# Nanobody variants against an ArsR/SmtB family transcription factor

The surface covered by this nanobody spans the end of one target helix, the loop leading into the next, and a neighbouring pair of β-strands with the turn between them. The target is an ArsR/SmtB family transcription factor from an unclassified Roseibium, possibly one domain of the full protein. All structures and binding outcomes here came from computational prediction, and none was measured.

Target sequence: MDRAFHALGDGTRREIISMLARSGAQSANQLRAPFNVAQPTISKHLKVLETAGLVRREVAGRVHLFHLETAPLQQAEDWIASHRSFWEGTLRRLDQFVGATDPEDGTS

Starting nanobody sequence: QVQLVETGGGLVQPGGSLRLSCTASGFTSRYKTMTWYRQAPGKQRELVAVINLDNDDTNYTDSVRGRFTISRDNTKNMVYLQMNSLKPEDTAVYYCNVPADDSWGQGTQVTVSS

The predicted pose of the binder on its target:
Amino acid sequence: MDRAFHALGDGTRREIISMLARSGAQSANQLRAPFNVAQPTISKHLKVLETAGLVRREVAGRVHLFHLETAPLQQAEDWIASHRSFWEGTLRRLDQFVGATDPEDGTS
Amino acid sequence: QVQLVETGGGLVQPGGSLRLSCTASGFTSRYKTMTWYRQAPGKQRELVAVINLDNDDTNYTDSVRGRFTISRDNTKNMVYLQMNSLKPEDTAVYYCNVPADDSWGQGTQVTVSS
Repeated sequence: MDRAFHALGDGTRREIISMLARSGAQSANQLRAPFNVAQPTISKHLKVLETAGLVRREVAGRVHLFHLETAPLQQAEDWIASHRSFWEGTLRRLDQFVGATDPEDGTS
Repeated sequence: QVQLVETGGGLVQPGGSLRLSCTASGFTSRYKTMTWYRQAPGKQRELVAVINLDNDDTNYTDSVRGRFTISRDNTKNMVYLQMNSLKPEDTAVYYCNVPADDSWGQGTQVTVSS
């Protein structure tokens, strides 16, 4: 998990993760397209993501597909979700205290 | 979750042809890649063909290049695999997949035997 959060510290790598999450597995050329950068630049980012376990490379001869690894992301999601549920409960209780001084308008 | 149904498999002699079809429900225009995989008895599932859904670029594993053609119907959620010049080593269960989820259909059996 530490390597996953570290790898996500780069904006390009976060966008690559988002592309794979939205659209499924893609080639390096597909992943490079929106960044308008040289292929070696994307390959470096993909290698960092692969080393962190966030991306898996499927190789079949000359075909290379990059897959988002769901297990590491599920573990991170579960950690966030468990803390988000706690934080939402805490924030609702705090909002009830603060809401006495900032009532919501019920106009539709 | 995408639901996948493969059809078109069967028994065929070496050198024959088959056309596999894949119907995907829950498929959306967000997906950029469709694939065909195959799994022979006692072997791991292997990638066979891939199509880029933005521009219809295709690629193939070396063992099927020139013999197999992946395509899609641009008006429907359907993907095809035309298999020509079939060989006994092509015998496997064939699966289509949208590699965004770990969702797999039952596959369709292709058997190439004299």

Residues are numbered sequentially along each chain rather than by an antibody scheme. Those of the target are labelled as such, and all others belong to the nanobody. Each variant was made from the best design so far and compared with it.

## 1. Arg30→Asp/Val50→Tyr

Arg30 in CDR1 made a backbone hydrogen bond to target Ser23, and Val50 in CDR2 rested on target Leu65. The variant scored far below the starting design, with no reliable binding pose. Tyrosine may have been too bulky against the strands, although the charge reversal could also have contributed.

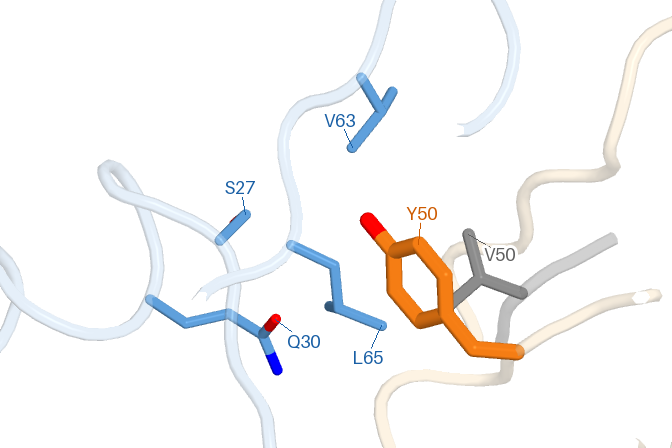
Val50→Tyr near target Ser27, Gln30, Val63 and Leu65, with the old side chain in gray, the new one in orange and target residues in blue. Dashes in these pictures mark polar contacts in a single prediction; the text counts only contacts that most of the models share.

## 2. Tyr31→Glu/Thr33→Tyr

In CDR1, Tyr31 grazed target Ser23, while Thr33 hydrogen-bonded to the backbone of target Ala25. The modelled interaction became much weaker, and its geometry was uncertain. A long aromatic side chain probably could not reproduce threonine's short-range bond, but the two swaps were not separated.

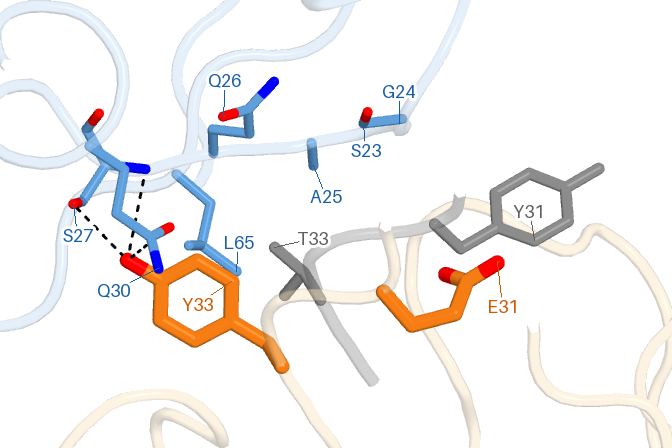
Thr33→Tyr and Tyr31→Glu beside target Ser23 to Ser27, Gln30 and Leu65.

## 3. Asn59→Arg/Pro99→Ala

Asn59 in CDR2 lay against target Val63, and Pro99 in CDR3 against target Ala25. Together the swaps scored far below the starting design. No dependable pose emerged. Arginine may have been repelled by nearby target Arg62, and losing proline may have loosened CDR3.

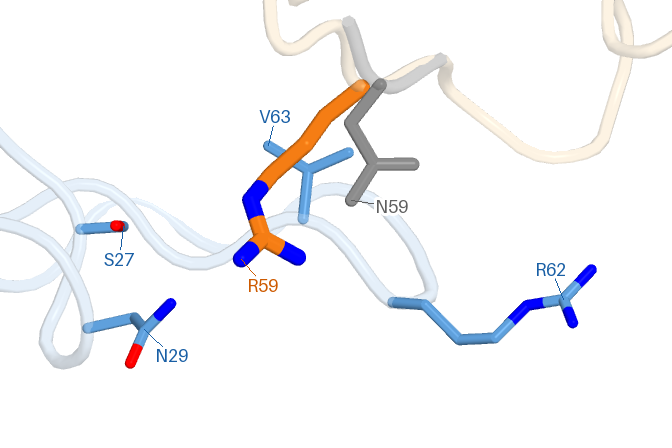
Asn59→Arg, overlaid on the earlier pose, near target Ser27, Asn29, Arg62 and Val63.

## 4. Val50→Met/Asn59→Gly

Both CDR2 residues faced the strands, Val50 touching target Leu65 and Asn59 target Val63. The modelled interaction grew stronger, and this variant became the best design so far.

Met50 reached both target Val63 and Leu65, whereas Gly59 only brushed that valine. Asp62 gained contact with target Gly61, and Pro99 with target Gly24. A flexible, nonpolar methionine plausibly covered the hydrophobic patch more fully than valine, though the glycine may have shared the credit.

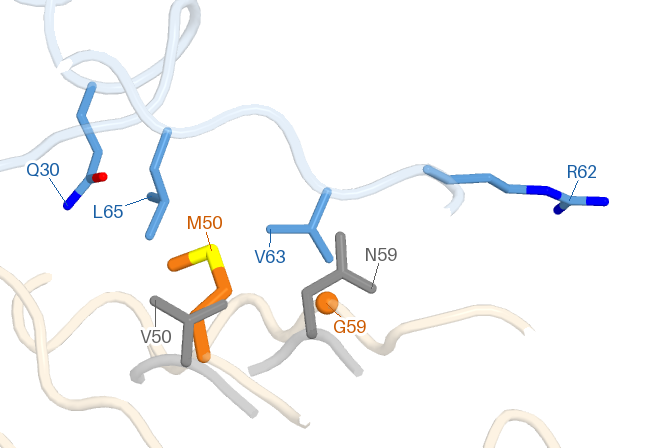
Val50→Met and Asn59→Gly with target Gln30, Arg62, Val63 and Leu65.

## 5. Pro99→Thr/Ala100→Leu

In CDR3, Pro99 sat against target Gly24 and Ala25, and Ala100 against target Ser23. This pair scored far below the best design so far and could not be placed with confidence. Branched side chains may have crowded a close approach to the target loop.

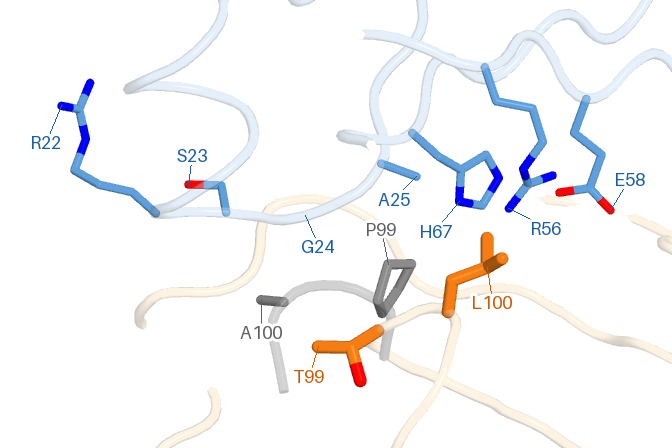
Ala100→Leu and Pro99→Thr, overlaid on the earlier pose, near target Arg22 to Ala25, Arg56, Glu58 and His67.

## 6. Thr35→Lys/Pro99→Gln

Thr35 in CDR1 made slight contact with target Leu65, and Pro99 met target Gly24 and Ala25. Predicted binding was much weaker, with no trustworthy pose. Lysine would have put a charge beside a hydrophobic residue, and glutamine may have lacked room at the loop.

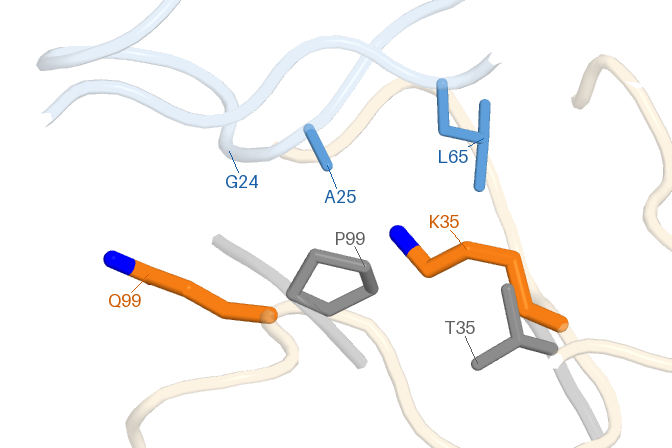
Pro99→Gln and Thr35→Lys with target Gly24, Ala25 and Leu65.

## 7. Arg30→Ile/Thr33→Phe

In the best design so far, Arg30 hydrogen-bonded to the backbone of target Arg22 and, through its own backbone, to target Ser23. Thr33 bonded to target Ala25 and Gln30. The variant scored below that design.

Ile30 kept only the bond to target Ser23. Phe33 lay against target Gln26, Ser27, Val63 and Leu65, and the pose shifted. Asn52 and Asp54 gained hydrogen bonds to target Gln30, but Lys32 lost its own, and framework Leu47 left target Val63 and Leu65. The added packing apparently did not repay the interactions it displaced.

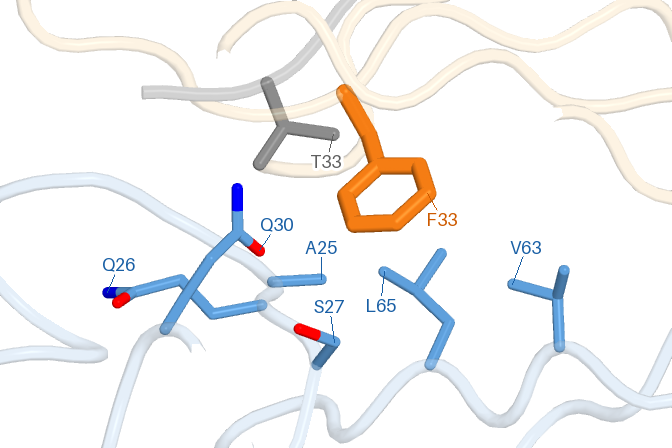
Thr33→Phe among target Ala25, Gln26, Ser27, Gln30, Val63 and Leu65.

## 8. Thr33→Val/Thr35→Asp

Thr33 hydrogen-bonded to target Ala25 and Gln30, and Thr35 lay at the edge of target Leu65. The modelled interaction weakened sharply, leaving no credible pose. Valine resembles threonine in shape but lacks its hydroxyl, and aspartate is costly to bury near leucine, so either swap could have been responsible.

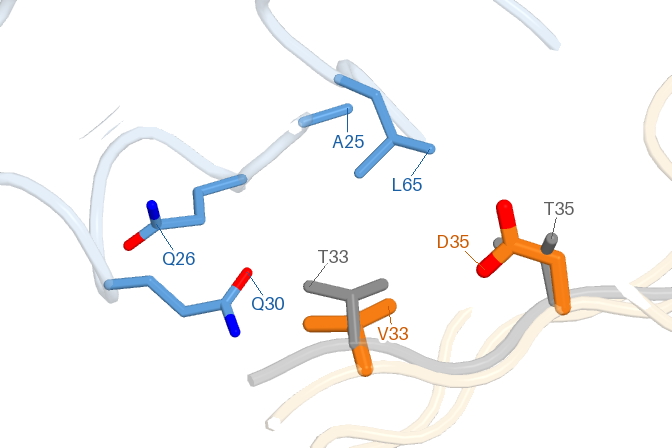
Thr33→Val and Thr35→Asp, overlaid on the earlier pose, with target Ala25, Gln26, Gln30 and Leu65.

## 9. Asn52→Asp/Pro99→Tyr

Asn52 in CDR2 touched target Gln30, and Pro99 rested on target Gly24 and Ala25. The result scored far below the best design so far, and the complex was poorly defined. Aspartate preserved the size of asparagine, making the large ring at position 99 the likelier obstacle.

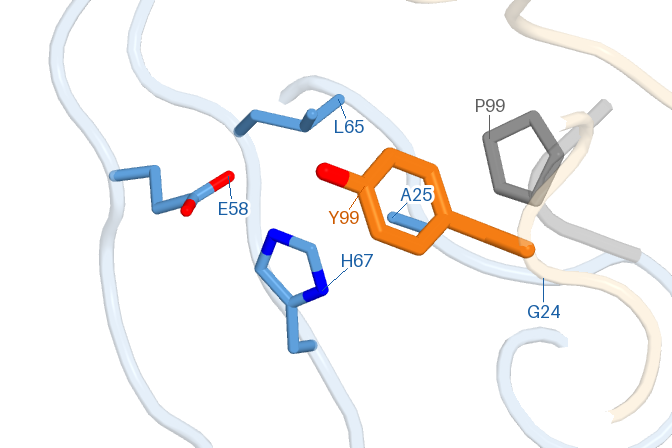
Pro99→Tyr near target Gly24, Ala25, Glu58, Leu65 and His67.

## 10. Arg30→Ser/Gly59→Lys

Arg30 bonded to target Arg22 and Ser23, while Gly59 skimmed target Val63. Predicted binding became far weaker, without a dependable pose. As with arginine in variant 3, a long positive side chain at position 59 may have been unwelcome near target Arg62, though each came with a second swap.

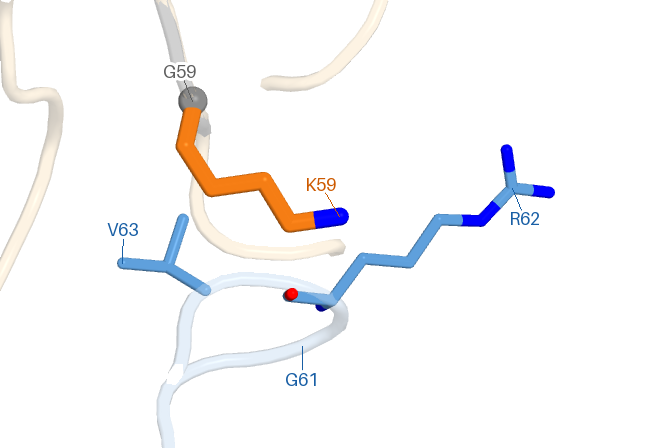
Gly59→Lys, overlaid on the earlier pose, beside target Gly61, Arg62 and Val63.

## 11. Arg30→Tyr/Asn52→Asp

Arg30 engaged target Arg22 and Ser23 at the helix end, and Asn52 contacted target Gln30. The modelled interaction was weaker than in the best design so far.

Tyr30 retained the backbone bond to target Ser23 but not the bond to target Arg22, and Asp52 added a hydrogen bond to target Gln30. Leu47 lost target Val63 and Leu65, and Asp62 lost target Gly61, which may have outweighed the new bond. A defined pose with Asp52 also pointed to Tyr99 as the main problem in variant 9.

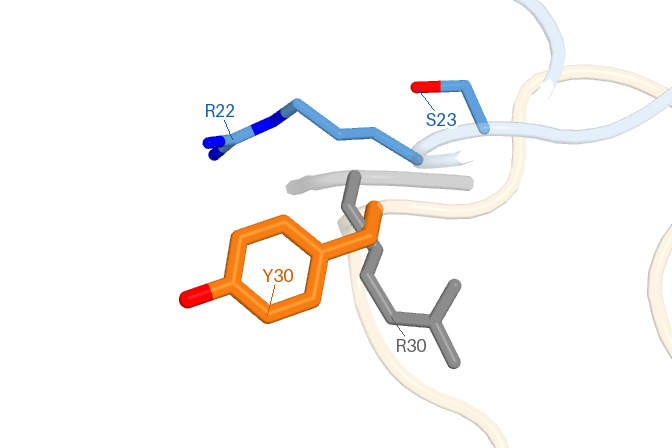
Arg30→Tyr next to target Arg22 and Ser23.

## 12. Lys32→Glu/Gly59→Pro

Lys32 in CDR1 lay along target Ser23 and Gln26 and made a backbone hydrogen bond to target Gln30. Gly59 was in marginal contact with target Val63. The variant scored far below the best design so far, and its placement was unreliable. Either the charge reversal or the stiffened CDR2 backbone might have disturbed the fit.

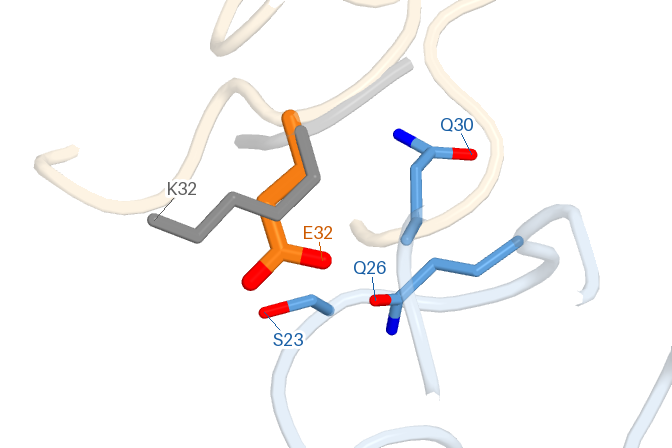
Lys32→Glu, overlaid on the earlier pose, with target Ser23, Gln26 and Gln30.

## 13. Lys32→Ser/Asp57→Gly

Lys32 contacted target Ser23, Gln26 and Gln30, whereas Asp57 in CDR2 had no consistent partner on the target. The modelled interaction was much weaker, and no convincing pose formed. Serine was probably too short to replace lysine's packing, although glycine could have altered CDR2 indirectly.

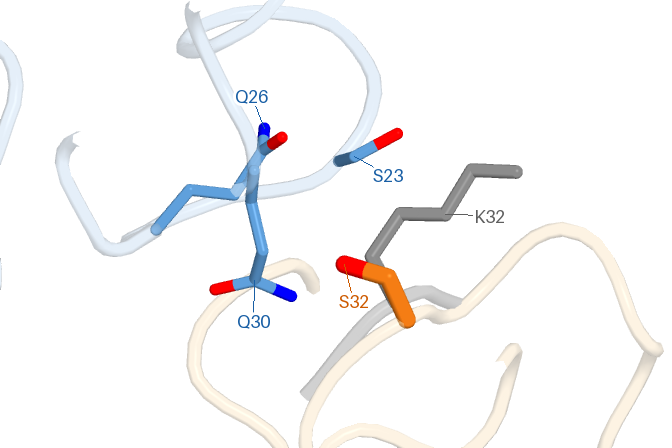
Lys32→Ser, overlaid on the earlier pose, near target Ser23, Gln26 and Gln30.

## 14. Lys32→Arg/Pro99→Val

Both residues bordered the target loop, Lys32 at target Ser23 and Gln26 and Pro99 at target Gly24 and Ala25. This combination scored far below the best design so far and gave no reliable geometry. Keeping the positive charge was not enough, perhaps because arginine's broader tip or valine's branching fitted poorly.

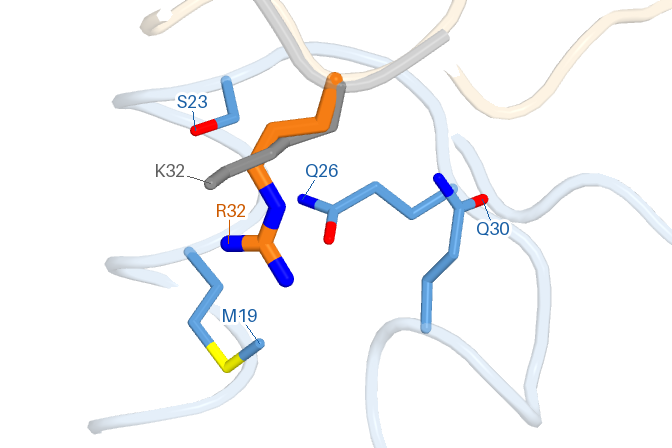
Lys32→Arg with target Met19, Ser23, Gln26 and Gln30.

## 15. Asn52→Leu/Pro99→Gly

Asn52 rested against target Gln30, and Pro99 against target Gly24 and Ala25. With both swaps the modelled interaction became stronger, making this the best design so far.

The pose shifted, and Leu52 settled against target Ser27 and Val63. Gly99 formed a backbone-to-backbone hydrogen bond with target Ala25. Tyr31, Thr33 and Met50 gained contact with target Ser23, Leu65 and Ala60, respectively, while Thr33 lost its bond to target Gln30 and Leu47 left target Ala60 and Val63.

Unlike proline, glycine has a backbone NH, and unlike the earlier replacements it has no side chain to accommodate. That may have let it approach the loop, but its effect was not separated from leucine's hydrophobic packing.

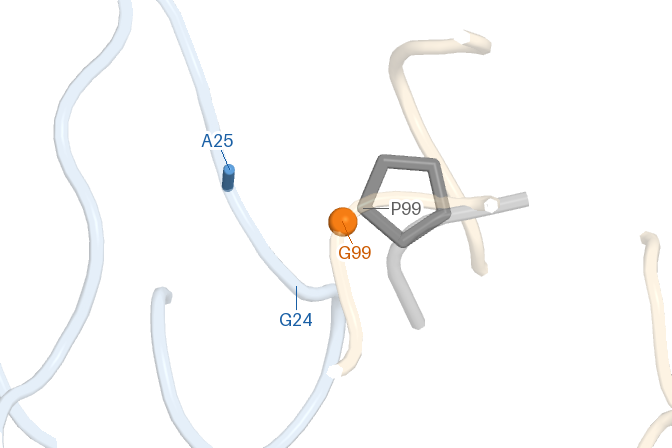
Pro99→Gly beside target Gly24 and Ala25.

## 16. Thr35→Leu/Gly59→Pro

Thr35 only grazed target Leu65, as Gly59 did target Ala60 and Val63. The variant scored above its parent and replaced it as the best design so far.

Leu35 now lay against target Leu65, and Pro59 against target Ala60 and Val63. Thr61 gained contact with target Ala60, and Asp101 hydrogen-bonded to target His67, while the three contacts just gained by Tyr31, Thr33 and Met50 disappeared. Both swaps plausibly filled gaps over the strands with nonpolar groups. Proline's acceptance here cast suspicion on Glu32 in variant 12, although the surrounding sequence and pose had changed.

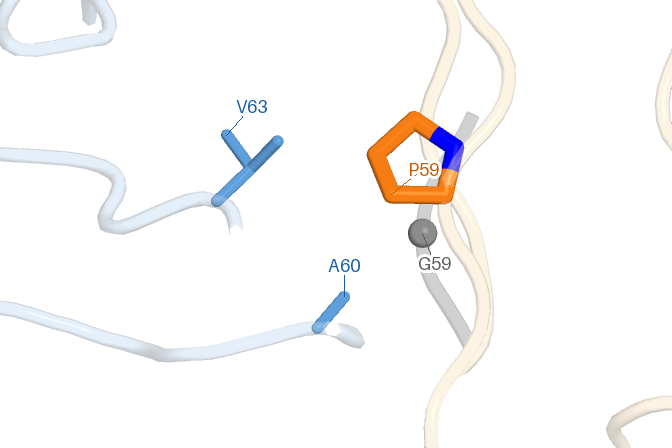
Gly59→Pro with target Ala60 and Val63.

## 17. Leu53→Phe/Gly99→Ser

Leu53 in CDR2 lightly touched target Gln30, and Gly99 made its backbone bond to target Ala25. Predicted binding was far weaker than in the best design so far.

Phe53 remained peripheral. Ser99 kept the backbone bond, added a hydrogen bond to the backbone of target Ser23 and touched target Gly24. However, Leu35 lost target Leu65, and Asp101 lost both its salt bridge to target Arg56 and its bond to target His67. Even a small side chain at position 99 may have displaced CDR3, although a contribution from Phe53 could not be excluded.

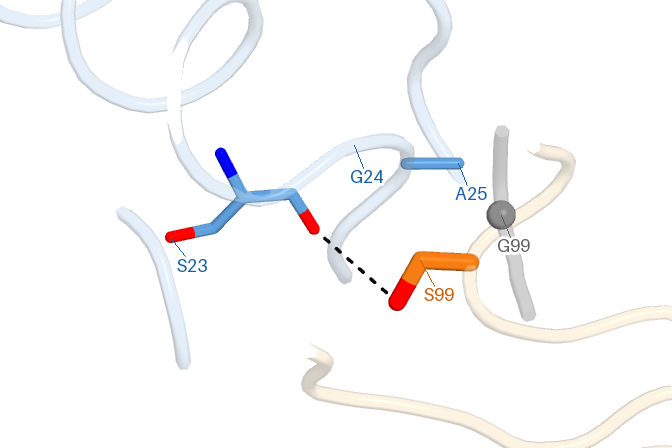
Gly99→Ser against target Ser23, Gly24 and Ala25.

## The best design and the target's preferences

Variant 16 was the best overall, carrying Thr35→Leu/Val50→Met/Asn52→Leu/Asn59→Pro/Pro99→Gly. It scored far above the starting design, and its interface was predicted with confidence.

Final nanobody sequence: QVQLVETGGGLVQPGGSLRLSCTASGFTSRYKTMLWYRQAPGKQRELVAMILLDNDDTPYTDSVRGRFTISRDNTKNMVYLQMNSLKPEDTAVYYCNVGADDSWGQGTQVTVSS

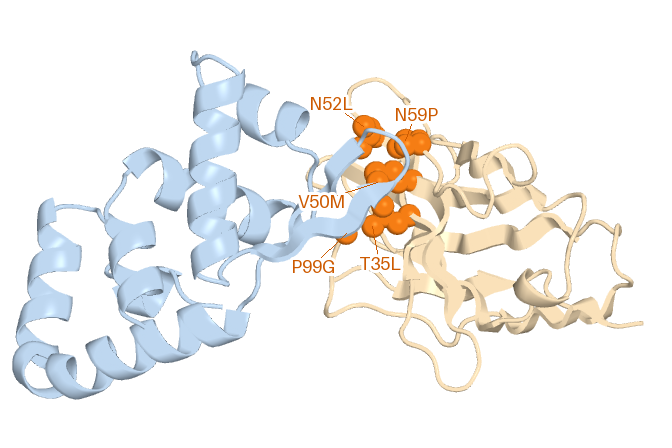
The whole final complex, with the target in pale blue, the nanobody in pale orange and side chains that differ from the start as orange spheres.

The predictions favored nonpolar side chains of moderate size over target Ala60, Val63 and Leu65, supplied by Leu35, Met50, Leu52 and Pro59. Along the helix end and loop, they favored retaining Arg30 at target Ser23, lysine's long side chain at position 32 against target Ser23 and Gln26, and the small hydroxyl-bearing Thr33 at target Ala25. Glycine at position 99 offered that alanine a backbone partner with minimal bulk.

Polar contacts surrounded this core. Tyr37 bonded to target Glu58, Asp54 to target Gln30, the Tyr60 backbone to target Gly61, and Asp101 to target Arg56 and His67, though none of these nanobody residues was varied.

Because every swap came paired, the cautions remain inferences. The predictions argued against aromatic rings at positions 33 and 50, charges at 35, long positive side chains at 59, and replacing Lys32 or Gly99. They favored filling the hydrophobic patch while preserving the close fit to the loop, since extra local contacts did not help when others were lost across the interface.